# Mutating an antibody Fv against SrrA

SrrA is a bacterial transcriptional regulatory protein, and the sequence used here may represent just one domain. The site was a largely helical surface, with a hydrophobic patch beside a glutamate-rich stretch that ran into a loop.

Target: MTVTAAGQVVSLTVREFEILALLMSNPQKVFTRAQLYEEVWGEEFFGDDNTVNVHVSNLRSKLNRACGTEYIKTVWGIGFKMNEL

Starting Fv: VH: EVQLVESGGDLVKPGGSLKLSCAASGFTSSSPRMSWVRQTPDKRLEWVATIGASESNIYYPDTVKGRFTISRDNAKNTLYLQMSSLKSEDTAMYYCTRGGPGDIFIRRLMGYWGQGTSVTVSS VL: NIMMTQSPSSLAVSAGEKVTMNCKSSQSLLLKIYGKNFLAWYQQKPGQSPKLLIYWASTRASGVPDRFTGSGSGTDFTLTISSVQTEDLAVYYCHQYNIDYPPTFGGGTKLEIK

Predicted structure:
């Protein structure tokens, strides 16, 4: 999967793309790990699973490396959202 | 075959309470996204509530927020709508719906619908 | 909230005729990064529950005949029935399902067969 951010082509896995597309579909919403997991994987989230954090970390790293801009904001203790630029 | 069967619709007085149930079967997924949609007597469709795979994703419109509670029992494949402080405006056919099969956004579609259960709120 | 406006509110045609009905949203339903419009069409026959016909504005749901075609993008969408059959007597609703909560429906277009 590829996206263009700030004129740069970024290669994403399917899960990374789905997370990005979800965040962009409602850019003002803070998604908890459970909300992201259930929307993207379509399965119940069990609270000790680190899967969302790993995928968001990889997505964030790819976007920052390509563009130098932090597109995804962590709202500590709550979840993730699109960053207001 | 996906089947959704609603029950619990009744005639109630304003201010009353009612609990709707939706029995779901025929799924390959254990925890689909599910919603309640109502059709008022003028045939308008209005979304009422949505629940994800668990209670982590629950949404209501302002018209029912604080009065209605959506819940599910995944072990029983059953969706519930607890309604309280009922008003005449809540008179409608209440449909249980399930998301479509597929990717993240297809699961947001109201892909499957039950037959509905009728709720009438009048004095 | 995203308002969905359908026109006409009703129409009557003879079997075999072409029918076009319109749906307009108060905001764009296109998610550009995804390249899809979050617009669906439902058919509700008398005494039945709604049935999904079209999603992504133009993708037919499983089992929907080829005579049903969805088109449009952004804020303007069209459902076309190329050769109306007697079993197509129904109310047709457009619906936005992803851009913003609450998900909303149009007021419907009632199709009658002469």

All structures and binding outcomes here were computed, and none was measured. Antibody residues carry H: or L: for the heavy or light chain, and target residues have no prefix. Numbering is sequential along each chain rather than by an antibody scheme. Each mutant was made from, and compared with, the best design so far, called the reference.

## H:Ser54Asn + H:Arg108His

In the starting model, H:Ser54 of CDR-H2 hydrogen-bonded to Glu38 and lay against Glu44, while H:Arg108 of CDR-H3 formed a salt bridge with Glu39. Against SrrA, this mutant was predicted to perform far worse than the reference. It gave no reliable pose. Histidine, shorter and mostly neutral, probably could not sustain the salt bridge, though either mutation could have been responsible.

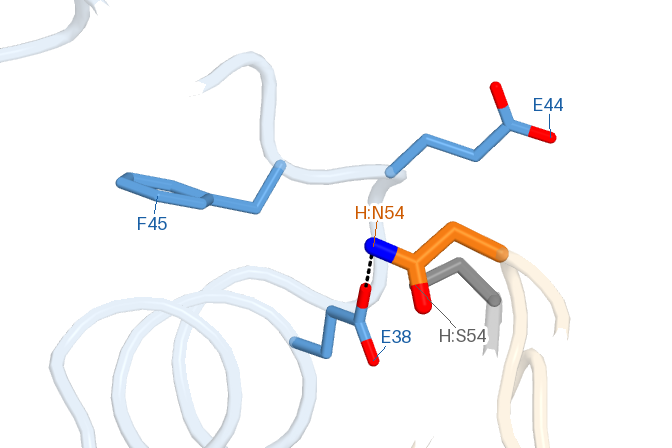
H:Ser54Asn near Glu38, Glu44 and Phe45, with the old side chain gray, the new one orange and target residues blue. Each close-up shows one of several predicted models, with close polar atoms joined by dashes; the text goes by what most predictions agree on, which may be fewer bonds.

## H:Ala53Asn + H:Arg107Thr

H:Ala53 nestled among Glu38, Glu43 and Glu44, and H:Arg107 hydrogen-bonded to the backbone of Glu39 and Val40. One would expect this mutant to bind far more weakly than the reference. It could not be placed with confidence. Threonine presumably lacked the reach and charge to engage the carbonyls at that helix end.

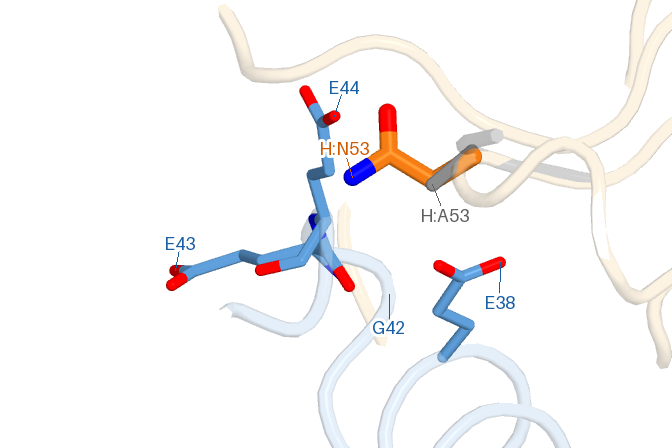
H:Ala53Asn, overlaid on the reference pose, beside Glu38, Glu43 and Glu44.

## H:Ala53Lys + H:Ser56Asn + L:Ile99Thr

Here the same alanine changed along with two marginal residues: H:Ser56, which grazed Ala34, Gln35 and Glu38, and L:Ile99 of CDR-L3, which grazed Ser25. The combination appeared to impair predicted binding.

H:Lys53 bonded to the Gly42 backbone without finding a salt bridge, H:Asn56 bonded to Glu38, and L:Thr99 to Ser25 and Asn26. However, H:Asn57 and H:Arg107 each lost a hydrogen bond to the target backbone, which may have outweighed those gains.

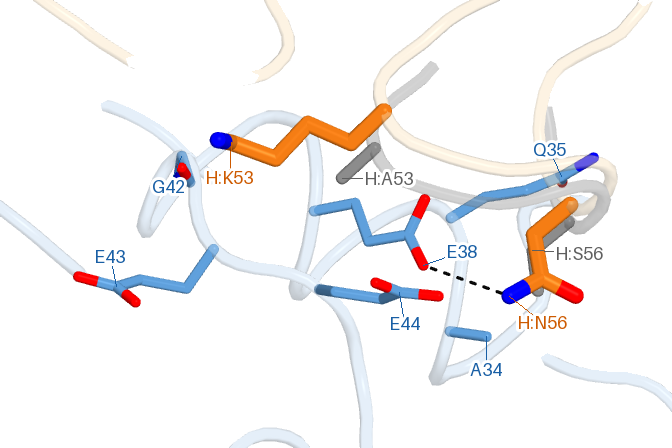
H:Ala53Lys + H:Ser56Asn with Ala34, Glu38, Gly42 and Glu43.

## H:Ser29Asn + H:Phe105Leu + H:Arg108Ile

H:Ser29 had no consistent partner, H:Phe105 rested on Ala21, Leu22 and Ser25, and H:Arg108 paired with Glu39. With all three replaced, predicted affinity fell steeply. No dependable pose emerged. Isoleucine cannot balance a carboxylate, so the arginine was again a suspect, although losing the aromatic ring may also have mattered.

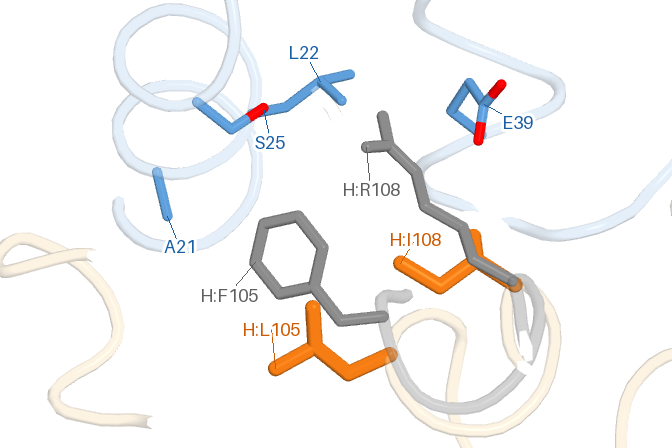
H:Phe105Leu + H:Arg108Ile, overlaid on the reference pose, with Ala21, Leu22, Ser25 and Glu39.

## H:Tyr59Pro + H:Ile104Met + L:Ile99Leu

H:Tyr59 leaned on Lys29, H:Ile104 sat among Glu18, Leu22, Glu39 and Val40, and L:Ile99 only skimmed Ser25. The prediction for this combination was favorable, and it became the reference.

H:Met104 kept the same neighbors and added a backbone hydrogen bond to Glu18. L:Leu99 settled against Ser25, whereas H:Pro59 made no lasting contact. Methionine's flexible, unbranched chain may have fitted better between the two helices, but its contribution was not isolated.

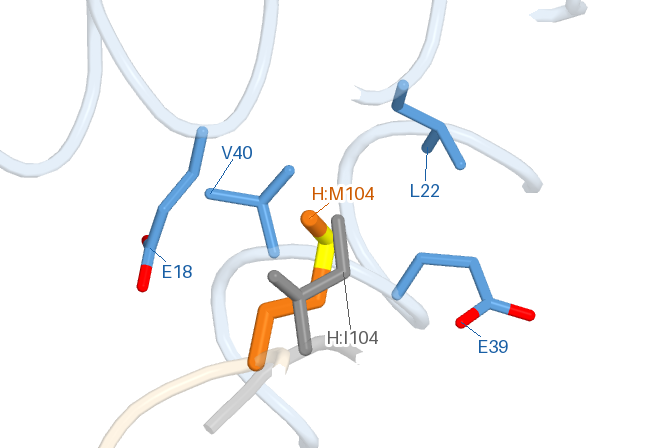
H:Ile104Met among Glu18, Leu22, Glu39 and Val40.

## H:Ser54His + L:Tyr34Gln

H:Ser54 hydrogen-bonded to Glu38, and L:Tyr34 of CDR-L1 covered Met1 and Phe17. In the calculations, this form performed worse than the reference. H:His54 only brushed Glu38, although H:Glu55 gained a backbone bond to it, and L:Gln34 kept Phe17 but lost Met1. Histidine may have been too bulky for serine's niche, and glutamine too polar for the hydrophobic edge.

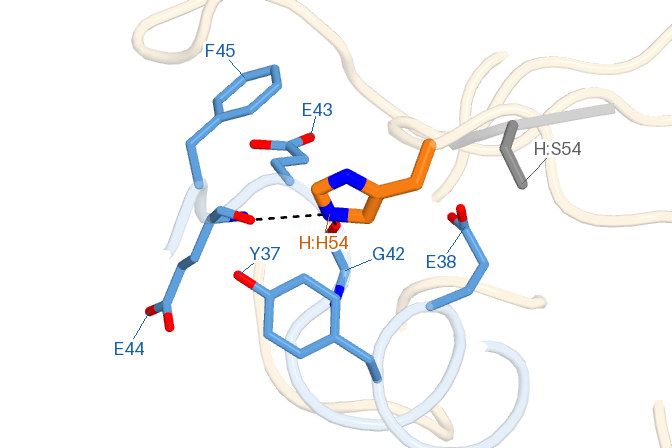
H:Ser54His near Glu38, Glu44 and Phe45.

## H:Arg107Tyr + H:Arg108Tyr

Between them, these arginines held the Glu39 side chain and the backbone of Glu39 and Val40, though H:Arg107 also lay near the like-charged Arg15. The double tyrosine mutant would be expected to bind much more weakly. Its pose was uncertain. Any relief of repulsion from Arg15 was probably minor beside the loss of both positive charges at an acidic helix end.

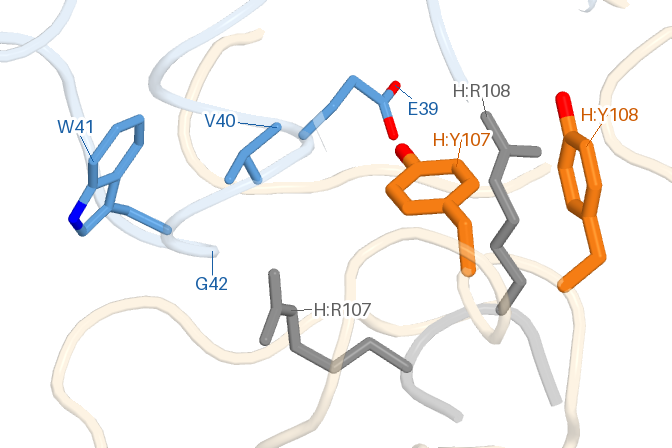
H:Arg107Tyr + H:Arg108Tyr, overlaid on the reference pose, with Glu39, Val40, Trp41 and Gly42.

## H:Arg33His + H:Asp103Glu

H:Arg33 of CDR-H1 made another salt bridge to Glu39, while H:Asp103 sat near the similarly acidic Glu18. These mutations appeared to weaken modelled binding.

The pose shifted, H:His33 scarcely reached Glu39, and H:Glu103 had no stable partner. H:Met104 also lost its bond to Glu18, and H:Ala53 left Glu38 and Glu43. The arginine may therefore have helped orient the whole Fv.

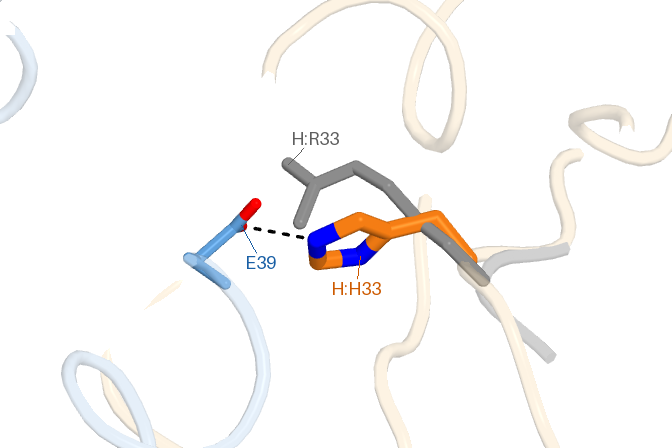
H:Arg33His beside Glu39, with the reference overlaid on the mutant's pose.

## H:Arg33Trp + L:Ile33Ala + L:Leu99Lys

H:Arg33 paired with Glu39, L:Leu99 touched Ser25, and L:Ile33 occupied the hydrophobic patch of Val3, Phe17, Leu20, Ala21 and Met24. With these mutations, computed affinity dropped sharply. No trustworthy pose was available to apportion blame, but removing a charge partner while shrinking a hydrophobic anchor plausibly undermined both halves of the interface.

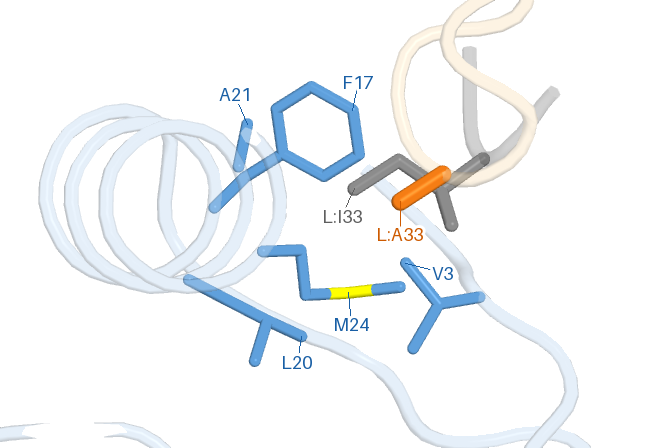
L:Ile33Ala with Val3, Phe17, Leu20, Ala21 and Met24.

## H:Ser31Asn + H:Met104Ile + L:Leu99Ile

H:Ser31 lay at the fringe by Gly42 and Glu44. H:Met104, between the helices, and L:Leu99, on Ser25, both reverted to isoleucine. The predicted effect was strongly unfavorable, with no well-defined pose. The starting design had accommodated both isoleucines, so H:Asn31 or the H:Pro59 background may have contributed; the contacts could not say.

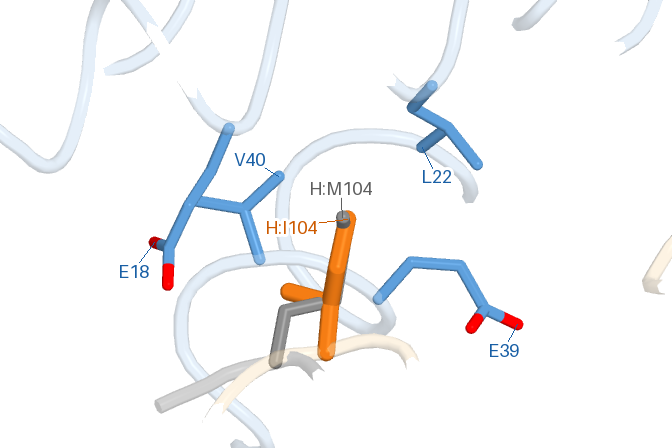
H:Met104Ile among Glu18, Leu22, Glu39 and Val40.

## H:Pro59Tyr + L:Asp100Pro

H:Pro59, which had no regular contact, returned to tyrosine, and L:Asp100, which just reached Ser25, became proline. Against SrrA, this form was predicted to outperform the reference, and it took its place.

H:Tyr59 now hydrogen-bonded to Glu39 and L:Pro100 rested on Ser25, while H:Ser54 and H:Asn57 recovered contacts with Glu38 and Gln35, respectively. Removing proline may have relaxed CDR-H2, and shedding a negative charge may have suited this acidic site.

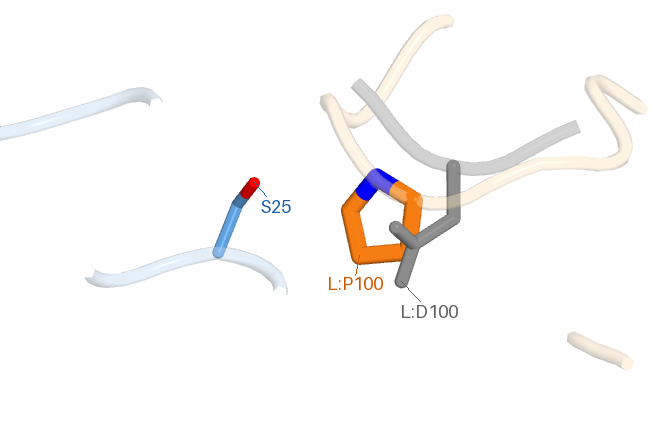
L:Asp100Pro beside Ser25.

## H:Ser31Thr + H:Asp103Pro

H:Ser31 brushed Gly42 and Glu44, and H:Asp103 still faced Glu18. One would expect this mutant to bind less tightly than the reference. Yet H:Thr31 gained a hydrogen bond to the Glu44 backbone, and H:Pro103 removed the like-charge pairing. The contacts did not explain the result, though proline might have strained CDR-H3.

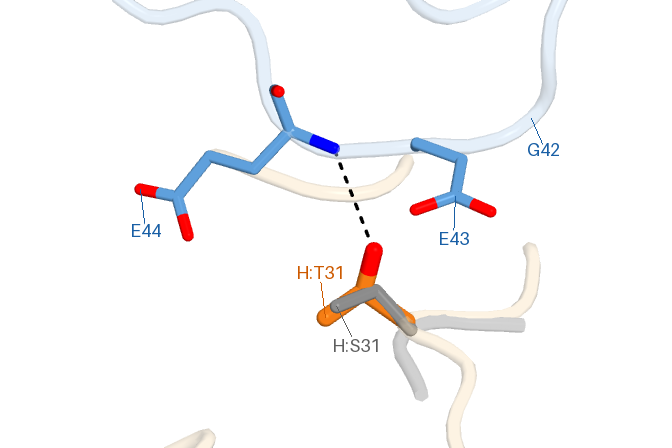
H:Ser31Thr with Gly42, Glu43 and Glu44.

## L:Tyr34Ile + L:Leu99Tyr

L:Tyr34 lay over Met1 and Phe17, and L:Leu99 over Ala21 and Ser25. The pair appeared to impair computed binding. L:Ile34 retained only Phe17, and L:Tyr99 traded Ala21 for Leu22. H:Tyr59 and H:Met104 lost their hydrogen bonds to Glu39 and Glu18, suggesting that the larger ring at L:99 may have nudged the heavy chain.

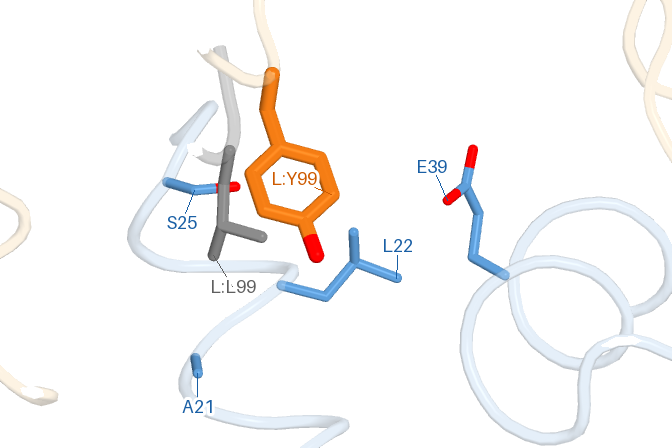
L:Leu99Tyr with Ala21, Leu22, Ser25 and Glu39.

## H:Asn57Phe + H:Arg107Lys + H:Arg108Ala

H:Asn57 bonded to the Gln35 backbone and touched Glu39, while the two arginines gripped the helix end at Glu39 and Val40. When these three were changed, predicted affinity plunged. The complex could not be modelled confidently. A lone lysine probably could not replace two guanidinium groups, although phenylalanine also removed a polar side chain from CDR-H2.

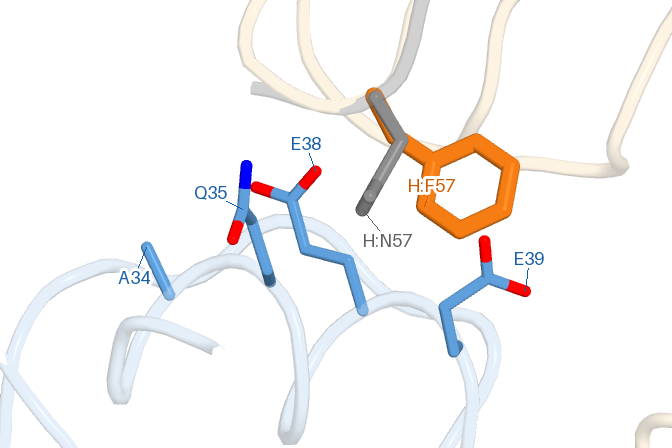
H:Asn57Phe, overlaid on the reference pose, with Ala34, Gln35, Glu38 and Glu39.

## H:Gly111Tyr + L:Pro100Ser

H:Gly111 of CDR-H3 made no persistent contact with the target, and L:Pro100 rested on Ser25. The computed effect was favorable, and this mutant became the reference.

H:Tyr111 also stayed clear of the target, and L:Ser100 only grazed Ser25 and Asn26. Elsewhere, H:Asn57 gained a hydrogen bond to Glu38 and L:Leu99 a backbone bond to Asn26, while H:Tyr59 lost its bond to Glu39. The benefit was presumably indirect, perhaps through loop conformation.

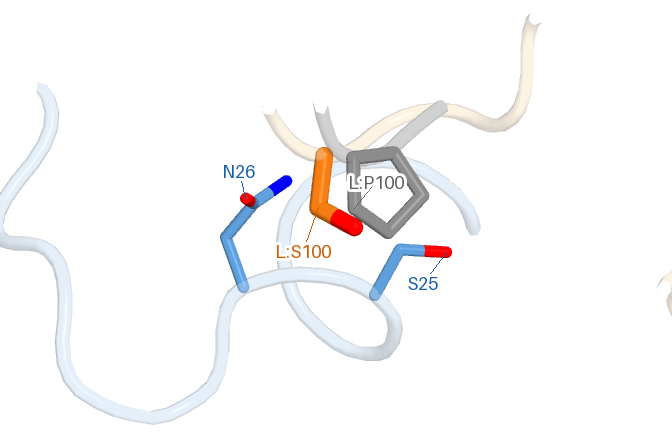
L:Pro100Ser beside Ser25 and Asn26.

## H:Ser56Asn + H:Phe105Leu + L:Leu99Phe

H:Ser56 made a backbone bond to Gln35, H:Phe105 now covered Phe17, Glu18 and Ala21, and L:Leu99 spanned Ala21, Leu22, Ser25 and Asn26. This form was predicted to perform worse than the reference.

H:Asn56 added a bond to Glu38, but H:Asn57 lost its own. H:Leu105 no longer engaged the target, and L:Phe99 kept only Ser25. Poorer coverage of the hydrophobic helix face seemed the likeliest cost.

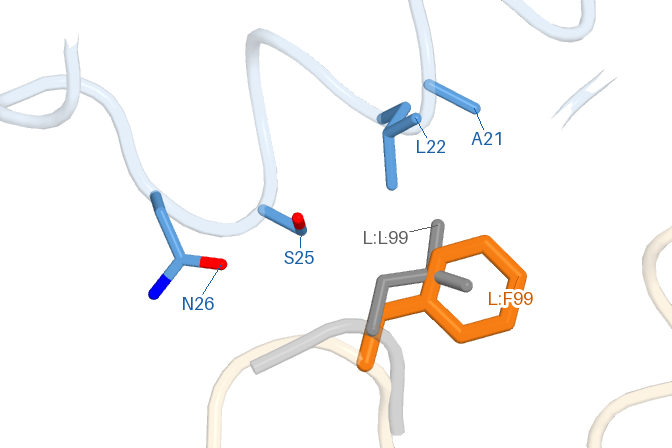
L:Leu99Phe with Ala21, Leu22, Ser25 and Asn26.

## H:Asn57Ser + H:Asp103Arg

H:Asn57 touched Gln35 and Glu39 and bonded to Glu38, while H:Asp103 remained near Glu18. Weaker binding than the reference would be expected of this mutant.

H:Arg103 did form a salt bridge with Glu18 and reached Val14, but H:Met104 lost its bond to that glutamate. H:Ser57 kept only the Glu38 bond, and H:Ser56 released Gln35. The new ion pair apparently did not repay those losses.

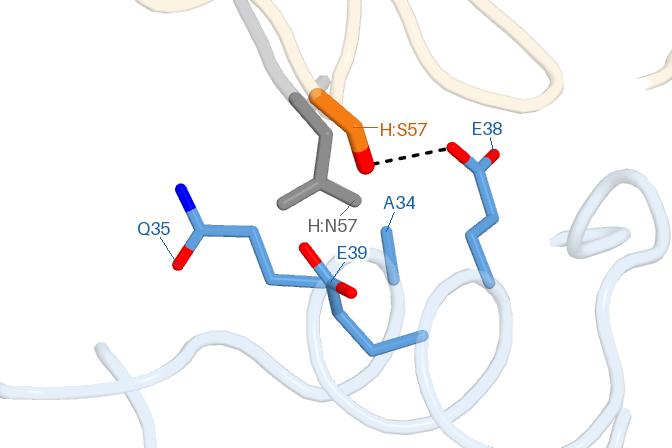
H:Asn57Ser with Ala34, Gln35, Glu38 and Glu39.

## H:Ser54Ala + H:Met104Ala + L:Ile33Leu

H:Ser54 bonded to Glu38 through both hydroxyl and backbone, H:Met104 bridged the helices, and L:Ile33 contacted Phe17, Leu20, Ala21 and Met24. With these mutations, predicted affinity declined.

L:Leu33 kept its patch and added Val3. H:Ala54 lost the hydroxyl bond, however, and H:Ala104 lost Leu22, Glu39 and Val40 despite keeping its backbone bond to Glu18. The two truncations were the more plausible cause.

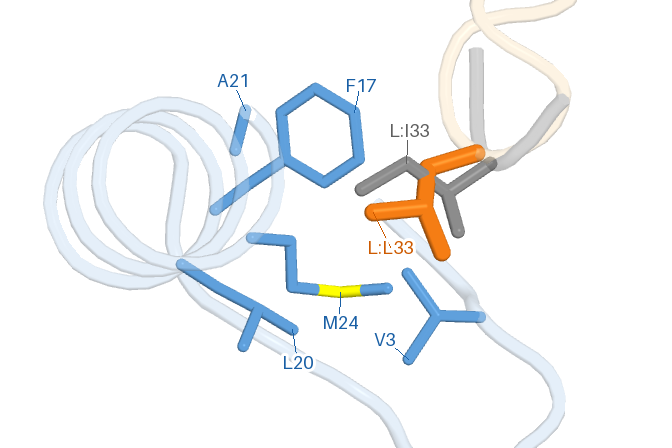
L:Ile33Leu with Val3, Phe17, Leu20, Ala21 and Met24.

## The final design and what SrrA asks of a binder

The best design was the reference established by H:Gly111Tyr + L:Pro100Ser. It differed from the start by H:Ile104Met + H:Gly111Tyr + L:Ile99Leu + L:Asp100Ser, had a confidently modelled interface, and was predicted to bind far better.

Final Fv: VH: EVQLVESGGDLVKPGGSLKLSCAASGFTSSSPRMSWVRQTPDKRLEWVATIGASESNIYYPDTVKGRFTISRDNAKNTLYLQMSSLKSEDTAMYYCTRGGPGDMFIRRLMYYWGQGTSVTVSS VL: NIMMTQSPSSLAVSAGEKVTMNCKSSQSLLLKIYGKNFLAWYQQKPGQSPKLLIYWASTRASGVPDRFTGSGSGTDFTLTISSVQTEDLAVYYCHQYNLSYPPTFGGGTKLEIK

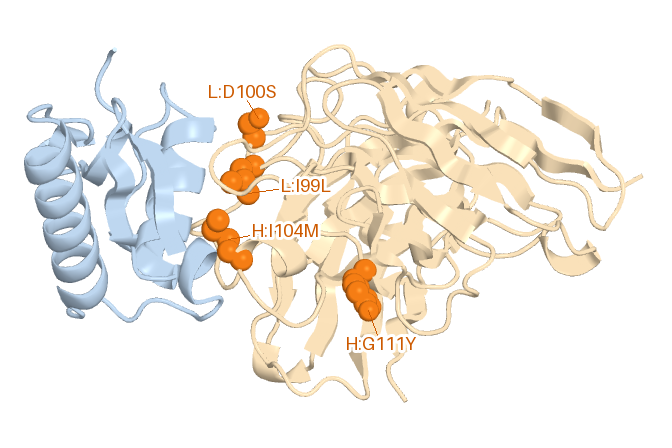
The final complex, with SrrA pale blue, the Fv pale orange and side chains that differ from the start as orange spheres.

The predictions favored arginines around the acidic helix end: H:Arg33 and H:Arg108 for the Glu39 carboxylate, and H:Arg107 for the adjacent backbone. Every mutant that replaced either CDR-H3 arginine fared far worse, although neither was changed alone. Around Glu38 they favored compact residues, with alanine at H:53 and hydrogen-bonding serine and asparagine at H:54 and H:57.

On the hydrophobic face, the preferred set was methionine at H:104, aromatic rings at H:105 and L:34, a branched aliphatic residue at L:33, and leucine at L:99. Since mutations always came in groups, these assignments remain inferences. The models argued against removing the arginines, shrinking the hydrophobic anchors, placing a ring at L:99, or adding peripheral polar bonds at the expense of established contacts.